Biochemist: The target is a TF-B3 domain-containing protein from Crotonoideae: MEIFSKILTSVDINKGLEIPHDRCDDVLAELQITGQRMEILVADMQGNPWNFVCFTKSGNKQLPKPVFKKGWLEFACHWNLAAGTTITFYKEIDQATGAQYKIRVR

The starting design is an antibody Fv, numbered sequentially along each chain: VH: QVQLVQSGAEVKKPGSSVKVSCKASGYTFTSRFIEWVRQAPGQGLEWMGIIDPDDGDTDYNQRFKGRVTITADESTSTAYMELSSLRSEDTAVYYCARDPVGTGFALDLWGQGTLVTVSS VL: DIVMTQTPLSLSVTPGQPASISCRSSQSLKISGLGDKLHWYLQKPGQSPQLLIYEVSKRASGVPDRFSGSGSGTDFTLKISRVEAEDVGVYYCMQSEQYPETFGQGTKLEIK

The predicted pose of the binder on its target:
Amino acid sequence: MEIFSKILTSVDINKGLEIPHDRCDDVLAELQITGQRMEILVADMQGNPWNFVCFTKSGNKQLPKPVFKKGWLEFACHWNLAAGTTITFYKEIDQATGAQYKIRVR
Amino acid sequence: QVQLVQSGAEVKKPGSSVKVSCKASGYTFTSRFIEWVRQAPGQGLEWMGIIDPDDGDTDYNQRFKGRVTITADESTSTAYMELSSLRSEDTAVYYCARDPVGTGFALDLWGQGTLVTVSS
Amino acid sequence: DIVMTQTPLSLSVTPGQPASISCRSSQSLKISGLGDKLHWYLQKPGQSPQLLIYEVSKRASGVPDRFSGSGSGTDFTLKISRVEAEDVGVYYCMQSEQYPETFGQGTKLEIK
Repeated sequence: MEIFSKILTSVDINKGLEIPHDRCDDVLAELQITGQRMEILVADMQGNPWNFVCFTKSGNKQLPKPVFKKGWLEFACHWNLAAGTTITFYKEIDQATGAQYKIRVR
Repeated sequence: QVQLVQSGAEVKKPGSSVKVSCKASGYTFTSRFIEWVRQAPGQGLEWMGIIDPDDGDTDYNQRFKGRVTITADESTSTAYMELSSLRSEDTAVYYCARDPVGTGFALDLWGQGTLVTVSS
Repeated sequence: DIVMTQTPLSLSVTPGQPASISCRSSQSLKISGLGDKLHWYLQKPGQSPQLLIYEVSKRASGVPDRFSGSGSGTDFTLKISRVEAEDVGVYYCMQSEQYPETFGQGTKLEIK
């Protein structure tokens, strides 16, 4: 099940993966985020496991906006991702690693 | 050898500030978080805050109301915790600890601790 | 803040006997079906704390298998199947689900 797709920006590659504005509520609900930080286990296209730290801030006056930073930046560097690359983040259990999510790079 | 080595004990007067250093060695400094925890004499552990050394992002325990500042120097693999407007109740041992990714934010490596004594 | 409550606060154990420490959180620590963010530390006399168990039941590197953790939600337990002299110290549980991260008040284990 696809959770979101995004065409990466320079900010995503260098600062952290920002969730598309219209997908934030769905991502928060899917990941069941209840704290300021959360780790998720994500498998890549080759089955390699990655731990992404999802960072959220609850402001007093607006909904939390999830960002993947620690782990994601290492992933982006490892795969030599560039602005304009499309990623798809989706729910699929990887039996070898136990990851609940997968990420595809195109 | 993987370790966190902290600066030595300090004696401070109320109203001043203290800056404790925490030098990491044996691992890639920017690949892990650093957290700070203190322990008053005969008391339990109190979380102070966290830093991502890669970009300097921090979060703090609001109990300190902006008196704590955590920084990191990538070139020296050293994290710092500065506590300002010191009070006698800030007398404690201050620890830095490593928070590796993939353990649910557990603290798998601790510095030796730095005793800060605040007295008139 | 999530309050972590340990019981007992002190225990005295004959070497070779089991020990059990309870940790209760004021709010559920459950996340997305993954391991709860509950960890255990041992602080031996005069030393820094050291990680024993992370995410409820996973032993840290080098920790003997006589240490085990269990529980979910709000109720967690650390067990030592056979206490040894080197197990003396203060045991702390910690939650890392939300800021501020918080510790239990500690359980002092002594040898009888």

Where does it sit?

Structural biologist: Across several target strands and their adjoining loops. Heavy F33, V101 and F105 gather around target V53, heavy D52 and D55 pair with target K70 and K69, and light Y99 lies against target Q36 and R37. All structures and binding outcomes here are computed predictions, not assay measurements.

Biochemist: What happens in the first round, with heavy D55→I and G104→Y?

Structural biologist: The variant ranks lower. Heavy D55 had a salt bridge to target K69, and heavy G104 a backbone hydrogen bond to target E39. The variant cannot be placed reliably, so lost charge pairing and crowding in CDR-H3 are only plausible explanations.

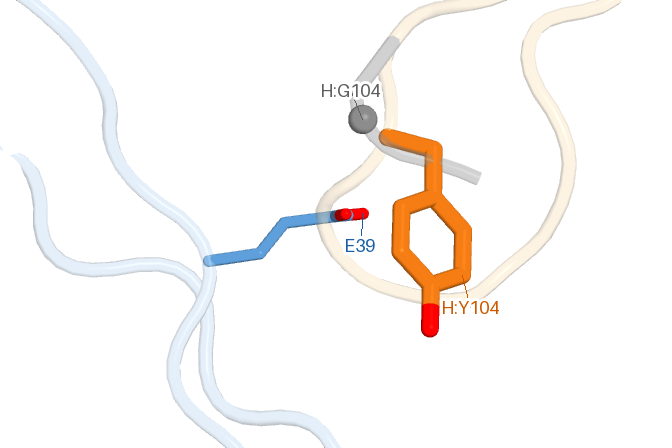
Heavy G104→Y near target E39, overlaid on the earlier pose, with the old residue gray, the new orange and the target blue. These views use one predicted model apiece and draw its polar contacts as dashes; some don't hold up in repeat predictions, and the text doesn't count them.

Biochemist: And heavy V101→D with F105→A?

Structural biologist: That is a poorer predicted binder, with no dependable pose. In the starting design, heavy V101 rests on target N51, V53 and K70, while heavy F105 covers target R37, M38, E39 and V53. Adding a charge and removing a ring probably spoils this nonpolar packing.

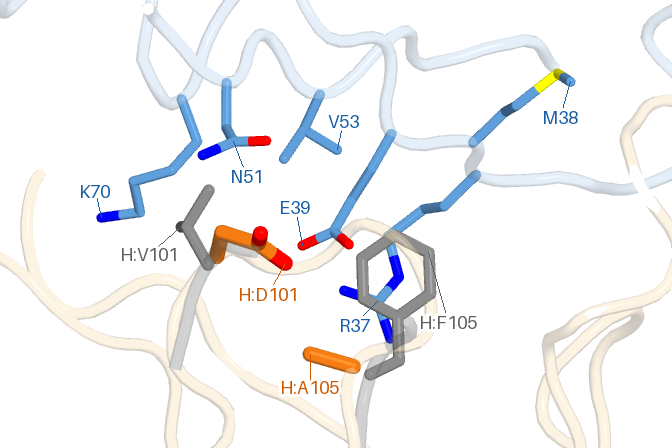
Heavy V101→D and F105→A on the earlier pose, with target R37, M38, E39, N51, V53 and K70.

Biochemist: What about heavy R32→S and D57→E?

Structural biologist: This ranks higher and becomes the working design. Heavy position 32 only grazes target K70 either way. In CDR-H2, heavy D57 had no persistent contact, whereas the glutamate, one carbon longer, reaches target F55 and forms a salt bridge with target K57. Light Y99 also gains packing against target F55. The added reach may explain the gain, though neither mutation is tested alone.

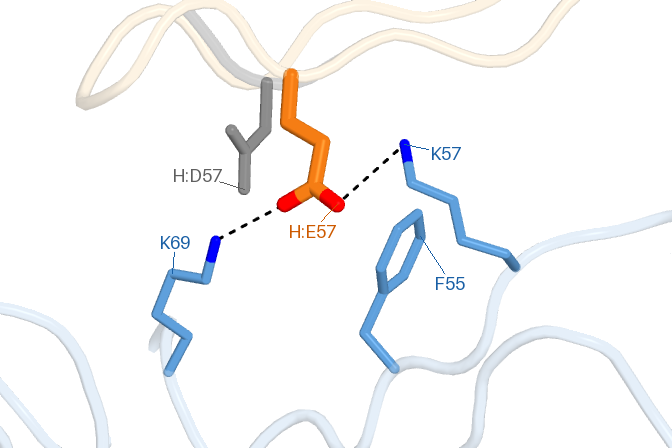
Heavy D57→E with target F55, K57 and K69.

Biochemist: How do heavy S32→Y, D52→E and F105→K fare?

Structural biologist: They give a far poorer predicted binder, whose placement is uncertain. Heavy S32 was peripheral, but heavy D52 paired with target K70, and lengthening it may upset that geometry. Lysine at heavy 105 would also swap a packed ring for a positive charge beside target R37.

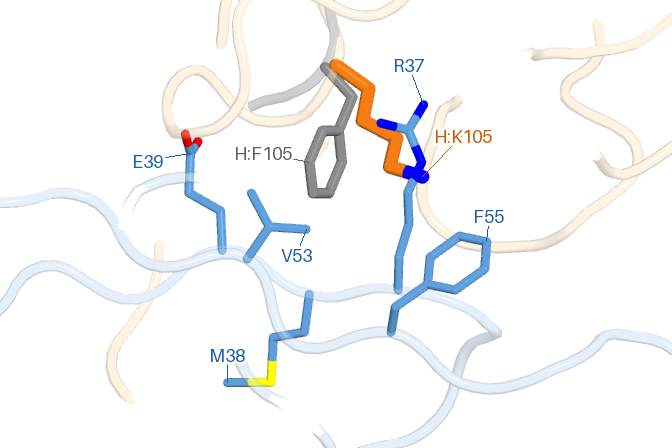
Heavy F105→K on the earlier pose, with target R37, M38, E39, V53 and F55.

Biochemist: Next, heavy F33→I with light E97→D?

Structural biologist: The pair ranks lower. The heavy F33 ring in CDR-H1 lay against target V53 and K70, while isoleucine only brushes the surface. Light position 97 makes marginal contact before and after, so the lost ring is the likelier cause.

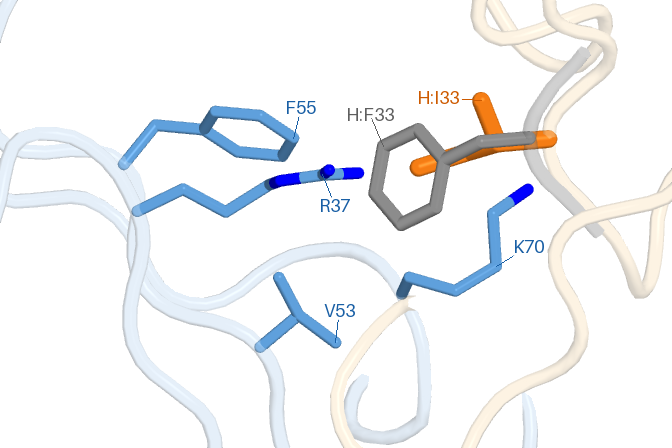
Heavy F33→I with target R37, V53, F55 and K70.

Biochemist: What of heavy S32→N and D59→N, plus light S32→V?

Structural biologist: The result is a better predicted binder, and all three carry forward. Heavy 59 goes from hydrogen bonding with target S58 to packing against it, heavy 32 still skims target K70, and light 32 loses a faint contact with target Q32. These small shifts don't explain the gain.

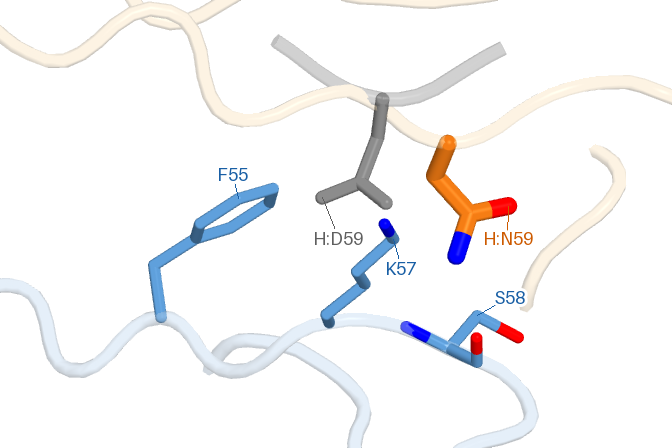
Heavy D59→N with target F55, K57 and S58.

Biochemist: And heavy N32→S, D55→S and G102→L?

Structural biologist: That variant ranks far lower, and no reliable pose emerges. Heavy 32 had little contact to lose. Serine at heavy 55 cannot keep the salt bridge to target K69, and leucine may disturb CDR-H3 where the heavy G102 backbone bonded to target E39.

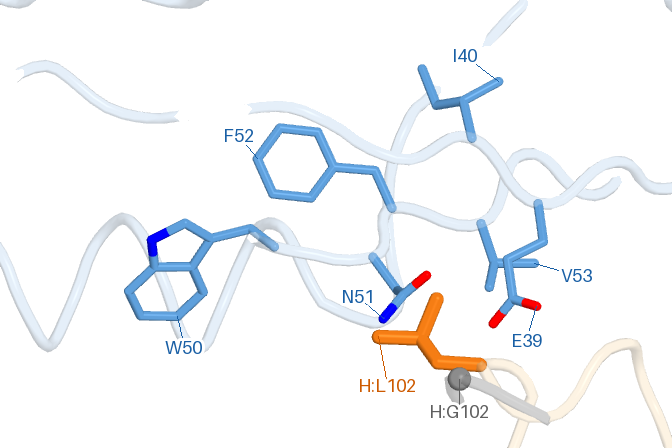
Heavy G102→L on the earlier pose, near target E39, N51 and V53.

Biochemist: Suppose the mutations are heavy D99→G, G102→L and F105→A?

Structural biologist: They make a much poorer predicted binder, with an unresolved placement. Heavy D99 had a salt bridge to target R37, and heavy F105 packed against that same arginine. Removing both side chains while replacing the glycine beside target E39 probably undermines much of CDR-H3's contribution.

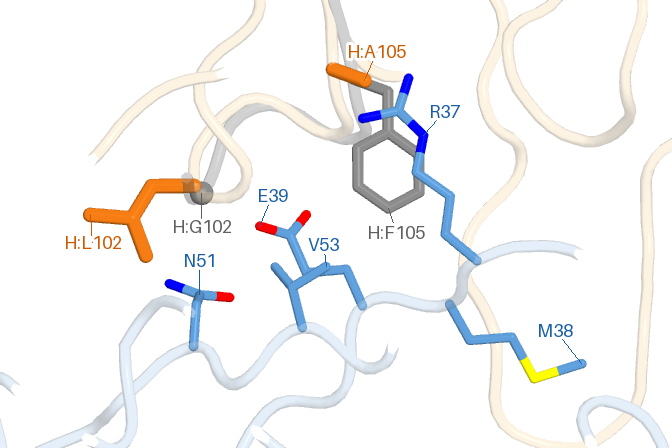
Heavy F105→A and G102→L on the earlier pose, with target R37, M38, E39, N51 and V53.

Biochemist: How about heavy N32→S with light I31→Y, V32→S and Y99→F?

Structural biologist: This combination ranks higher and is the new working design. Light I31 had by now lost steady contact, but tyrosine lies against target M38 and E39 and hydrogen bonds to the latter's backbone. Light S32 bonds to target Q32. Light F99, lacking the hydroxyl, gives up a hydrogen bond to target R37 but covers target Q36, R37 and F55. Heavy 32 stays marginal.

Elsewhere, target E39 trades its bonds to the heavy G102 and G104 backbones for a salt bridge with light K37, and heavy D54 meets target K69. Fuller engagement of CDR-L1 is a plausible reason for the gain.

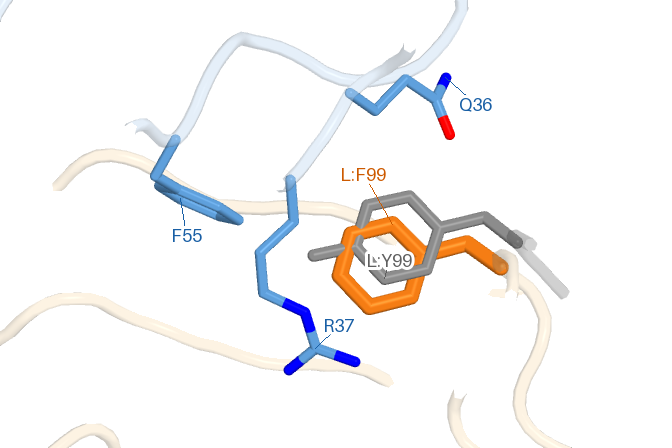
Light Y99→F with target Q36, R37 and F55.

Biochemist: What follows from heavy V101→E, T103→S and G104→S, with light F99→D?

Structural biologist: A far poorer predicted binder, without a trustworthy pose. Heavy T103 and G104 had little or no contact by this stage. Heavy V101 and light F99, however, packed against target V53 and F55 respectively, and carboxylates are probably costly to bury there.

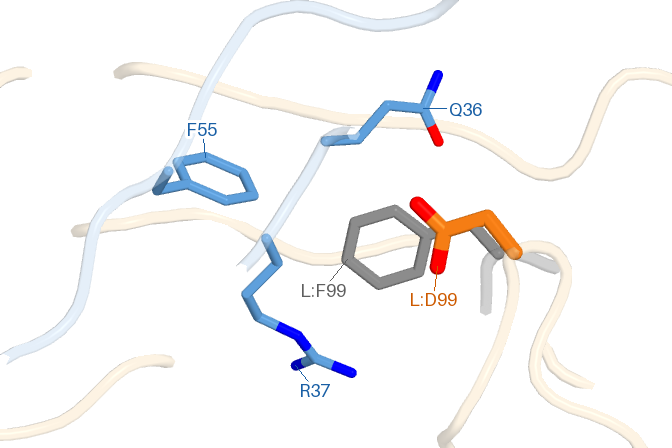
Light F99→D on the earlier pose, with target Q36, R37 and F55.

Biochemist: And heavy E57→D and T58→W, with light S32→Y and S96→D?

Structural biologist: Together they rank much lower. Shortened heavy 57 keeps target F55 but loses target K57, heavy W58 only skims the surface, and light Y32 drops the bond to target Q32. Light D96 replaces a backbone hydrogen bond to target R37 with a salt bridge, and heavy D52 gains one to target K69, so extra charge pairs don't guarantee a higher rank.

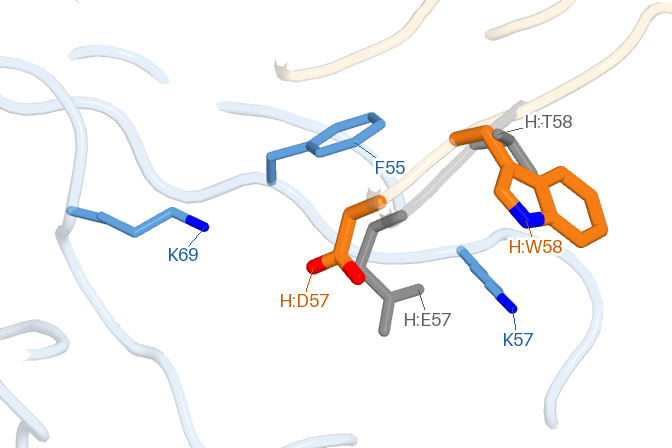
Heavy E57→D and T58→W with target F55, K57 and K69.

Biochemist: What if heavy E57→D comes with G102→L instead?

Structural biologist: That also ranks far lower. The contacts don't show why: heavy D57 still meets target F55 and K57, and heavy L102 settles against target N51. Every variant receiving either mutation falls steeply, but neither is ever made alone.

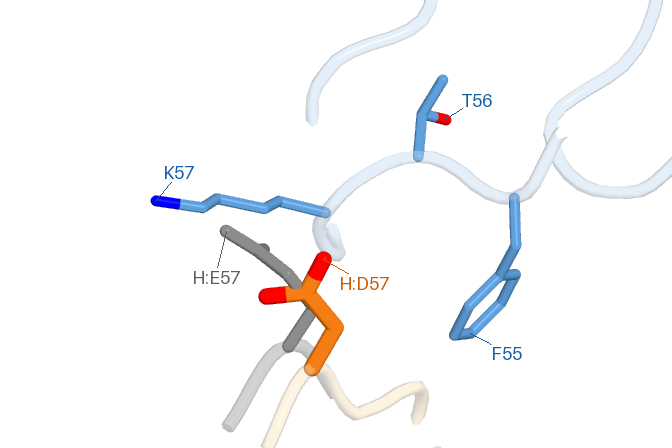
Heavy E57→D with target F55, T56 and K57.

Biochemist: How does the round with heavy T30→Q and F33→V go?

Structural biologist: It yields a poorer predicted binder. Heavy 30 keeps its hydrogen bond to target K70, which runs through the backbone. Heavy F33 spanned target V53, F55 and K70, whereas valine hardly reaches the lysine. As with isoleucine, a smaller branched side chain seems unable to replace the ring.

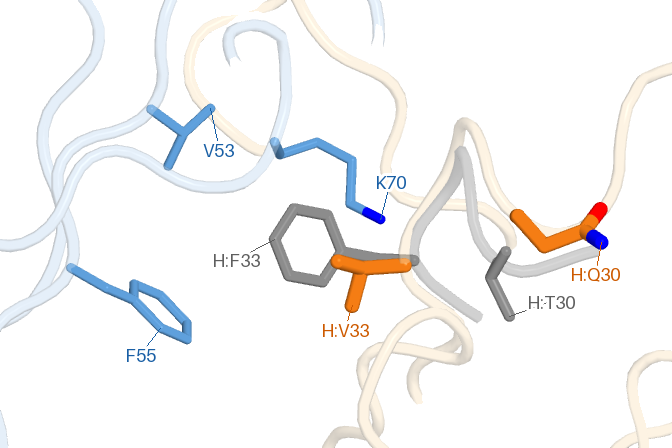
Heavy F33→V and T30→Q with target V53, F55 and K70.

Biochemist: And heavy E57→V with V101→H?

Structural biologist: The rank is about the same, so the working design stays. Heavy V57 retains the packing against target F55 and K57, suggesting that a charge there is dispensable. Heavy H101 keeps target V53 and K70 but loses target N51. Both may be tolerated, or their effects may cancel.

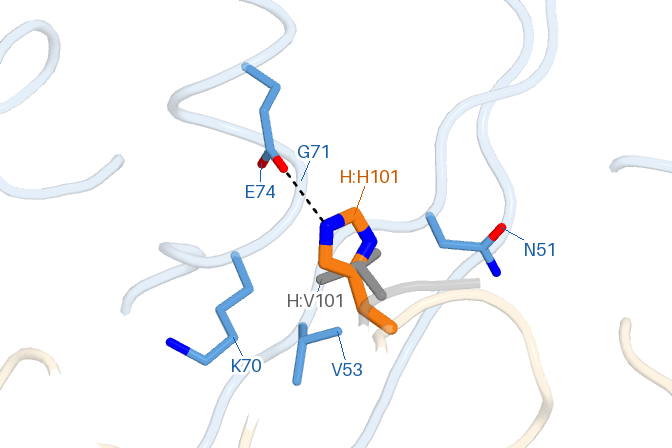
Heavy V101→H with target N51, V53, K70, G71 and E74.

Biochemist: What about heavy E35→P and light Y31→W?

Structural biologist: This is a better predicted binder, and both mutations are kept. Light 31 moves from target M38 and E39 to the helical target residues E30 and I33, where the broad indole may fit well. Heavy P35 gives up a salt bridge to target R37, and light F99 loses packing against target R37 and F55. Meanwhile, heavy T58 and N59 gain hydrogen bonds to target K57 and T56. With such widespread adjustment, neither mutation can take sole credit.

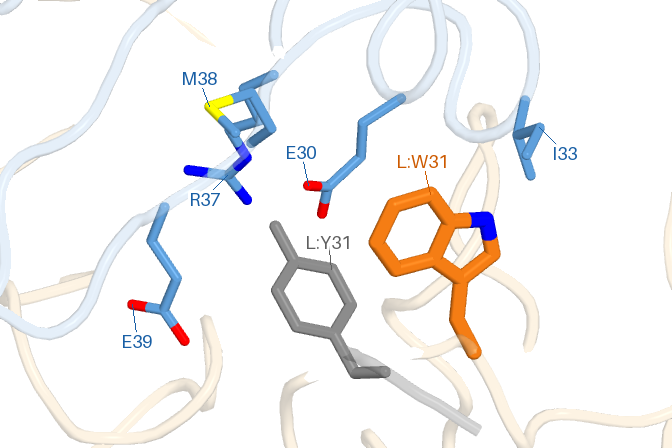
Light Y31→W with target E30, I33, R37, M38 and E39.

Biochemist: Which design ranks highest overall?

Structural biologist: That one, a far better predicted binder than the start: VH: QVQLVQSGAEVKKPGSSVKVSCKASGYTFTSSFIPWVRQAPGQGLEWMGIIDPDDGETNYNQRFKGRVTITADESTSTAYMELSSLRSEDTAVYYCARDPVGTGFALDLWGQGTLVTVSS VL: DIVMTQTPLSLSVTPGQPASISCRSSQSLKWSGLGDKLHWYLQKPGQSPQLLIYEVSKRASGVPDRFSGSGSGTDFTLKISRVEAEDVGVYYCMQSEQFPETFGQGTKLEIK

It carries heavy R32→S, E35→P, D57→E and D59→N, with light I31→W and Y99→F.

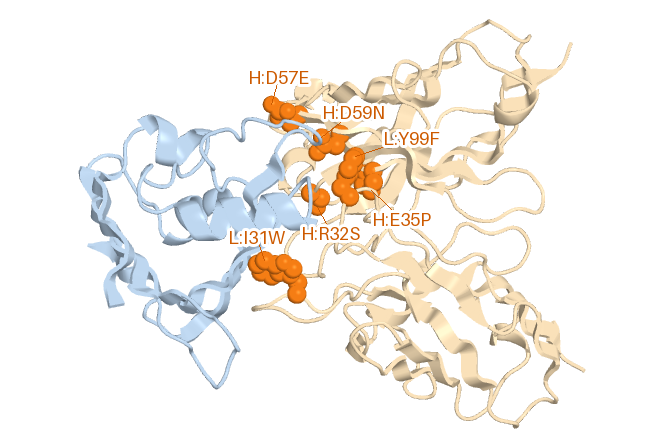
The final complex, with the target pale blue, the binder pale orange and side chains that differ from the start as orange spheres.

Biochemist: So what does this target want from a binder?

Structural biologist: The mutations come in groups, so the lessons are inferences. The predictions favor aromatic rings at heavy 33 and 105 around target V53, another at light 99 near target Q36, and a large aromatic at light 31. Heavy 101 suits valine, or perhaps histidine. Around this core, the best design keeps aspartates at heavy 52, 54 and 55 facing target K69 and K70, with heavy D99 and light E101 facing target R37. Along target F55 to S58, the predictions favor glutamate or possibly valine at heavy 57, and asparagine at heavy 59.

They disfavor replacing the rings at heavy 33 or 105, putting acids at heavy 101 or light 99, and removing the charge at heavy 55. Aspartate at heavy 57 and substitutions for the glycines at heavy 102 and 104 also accompany poorer predicted binding.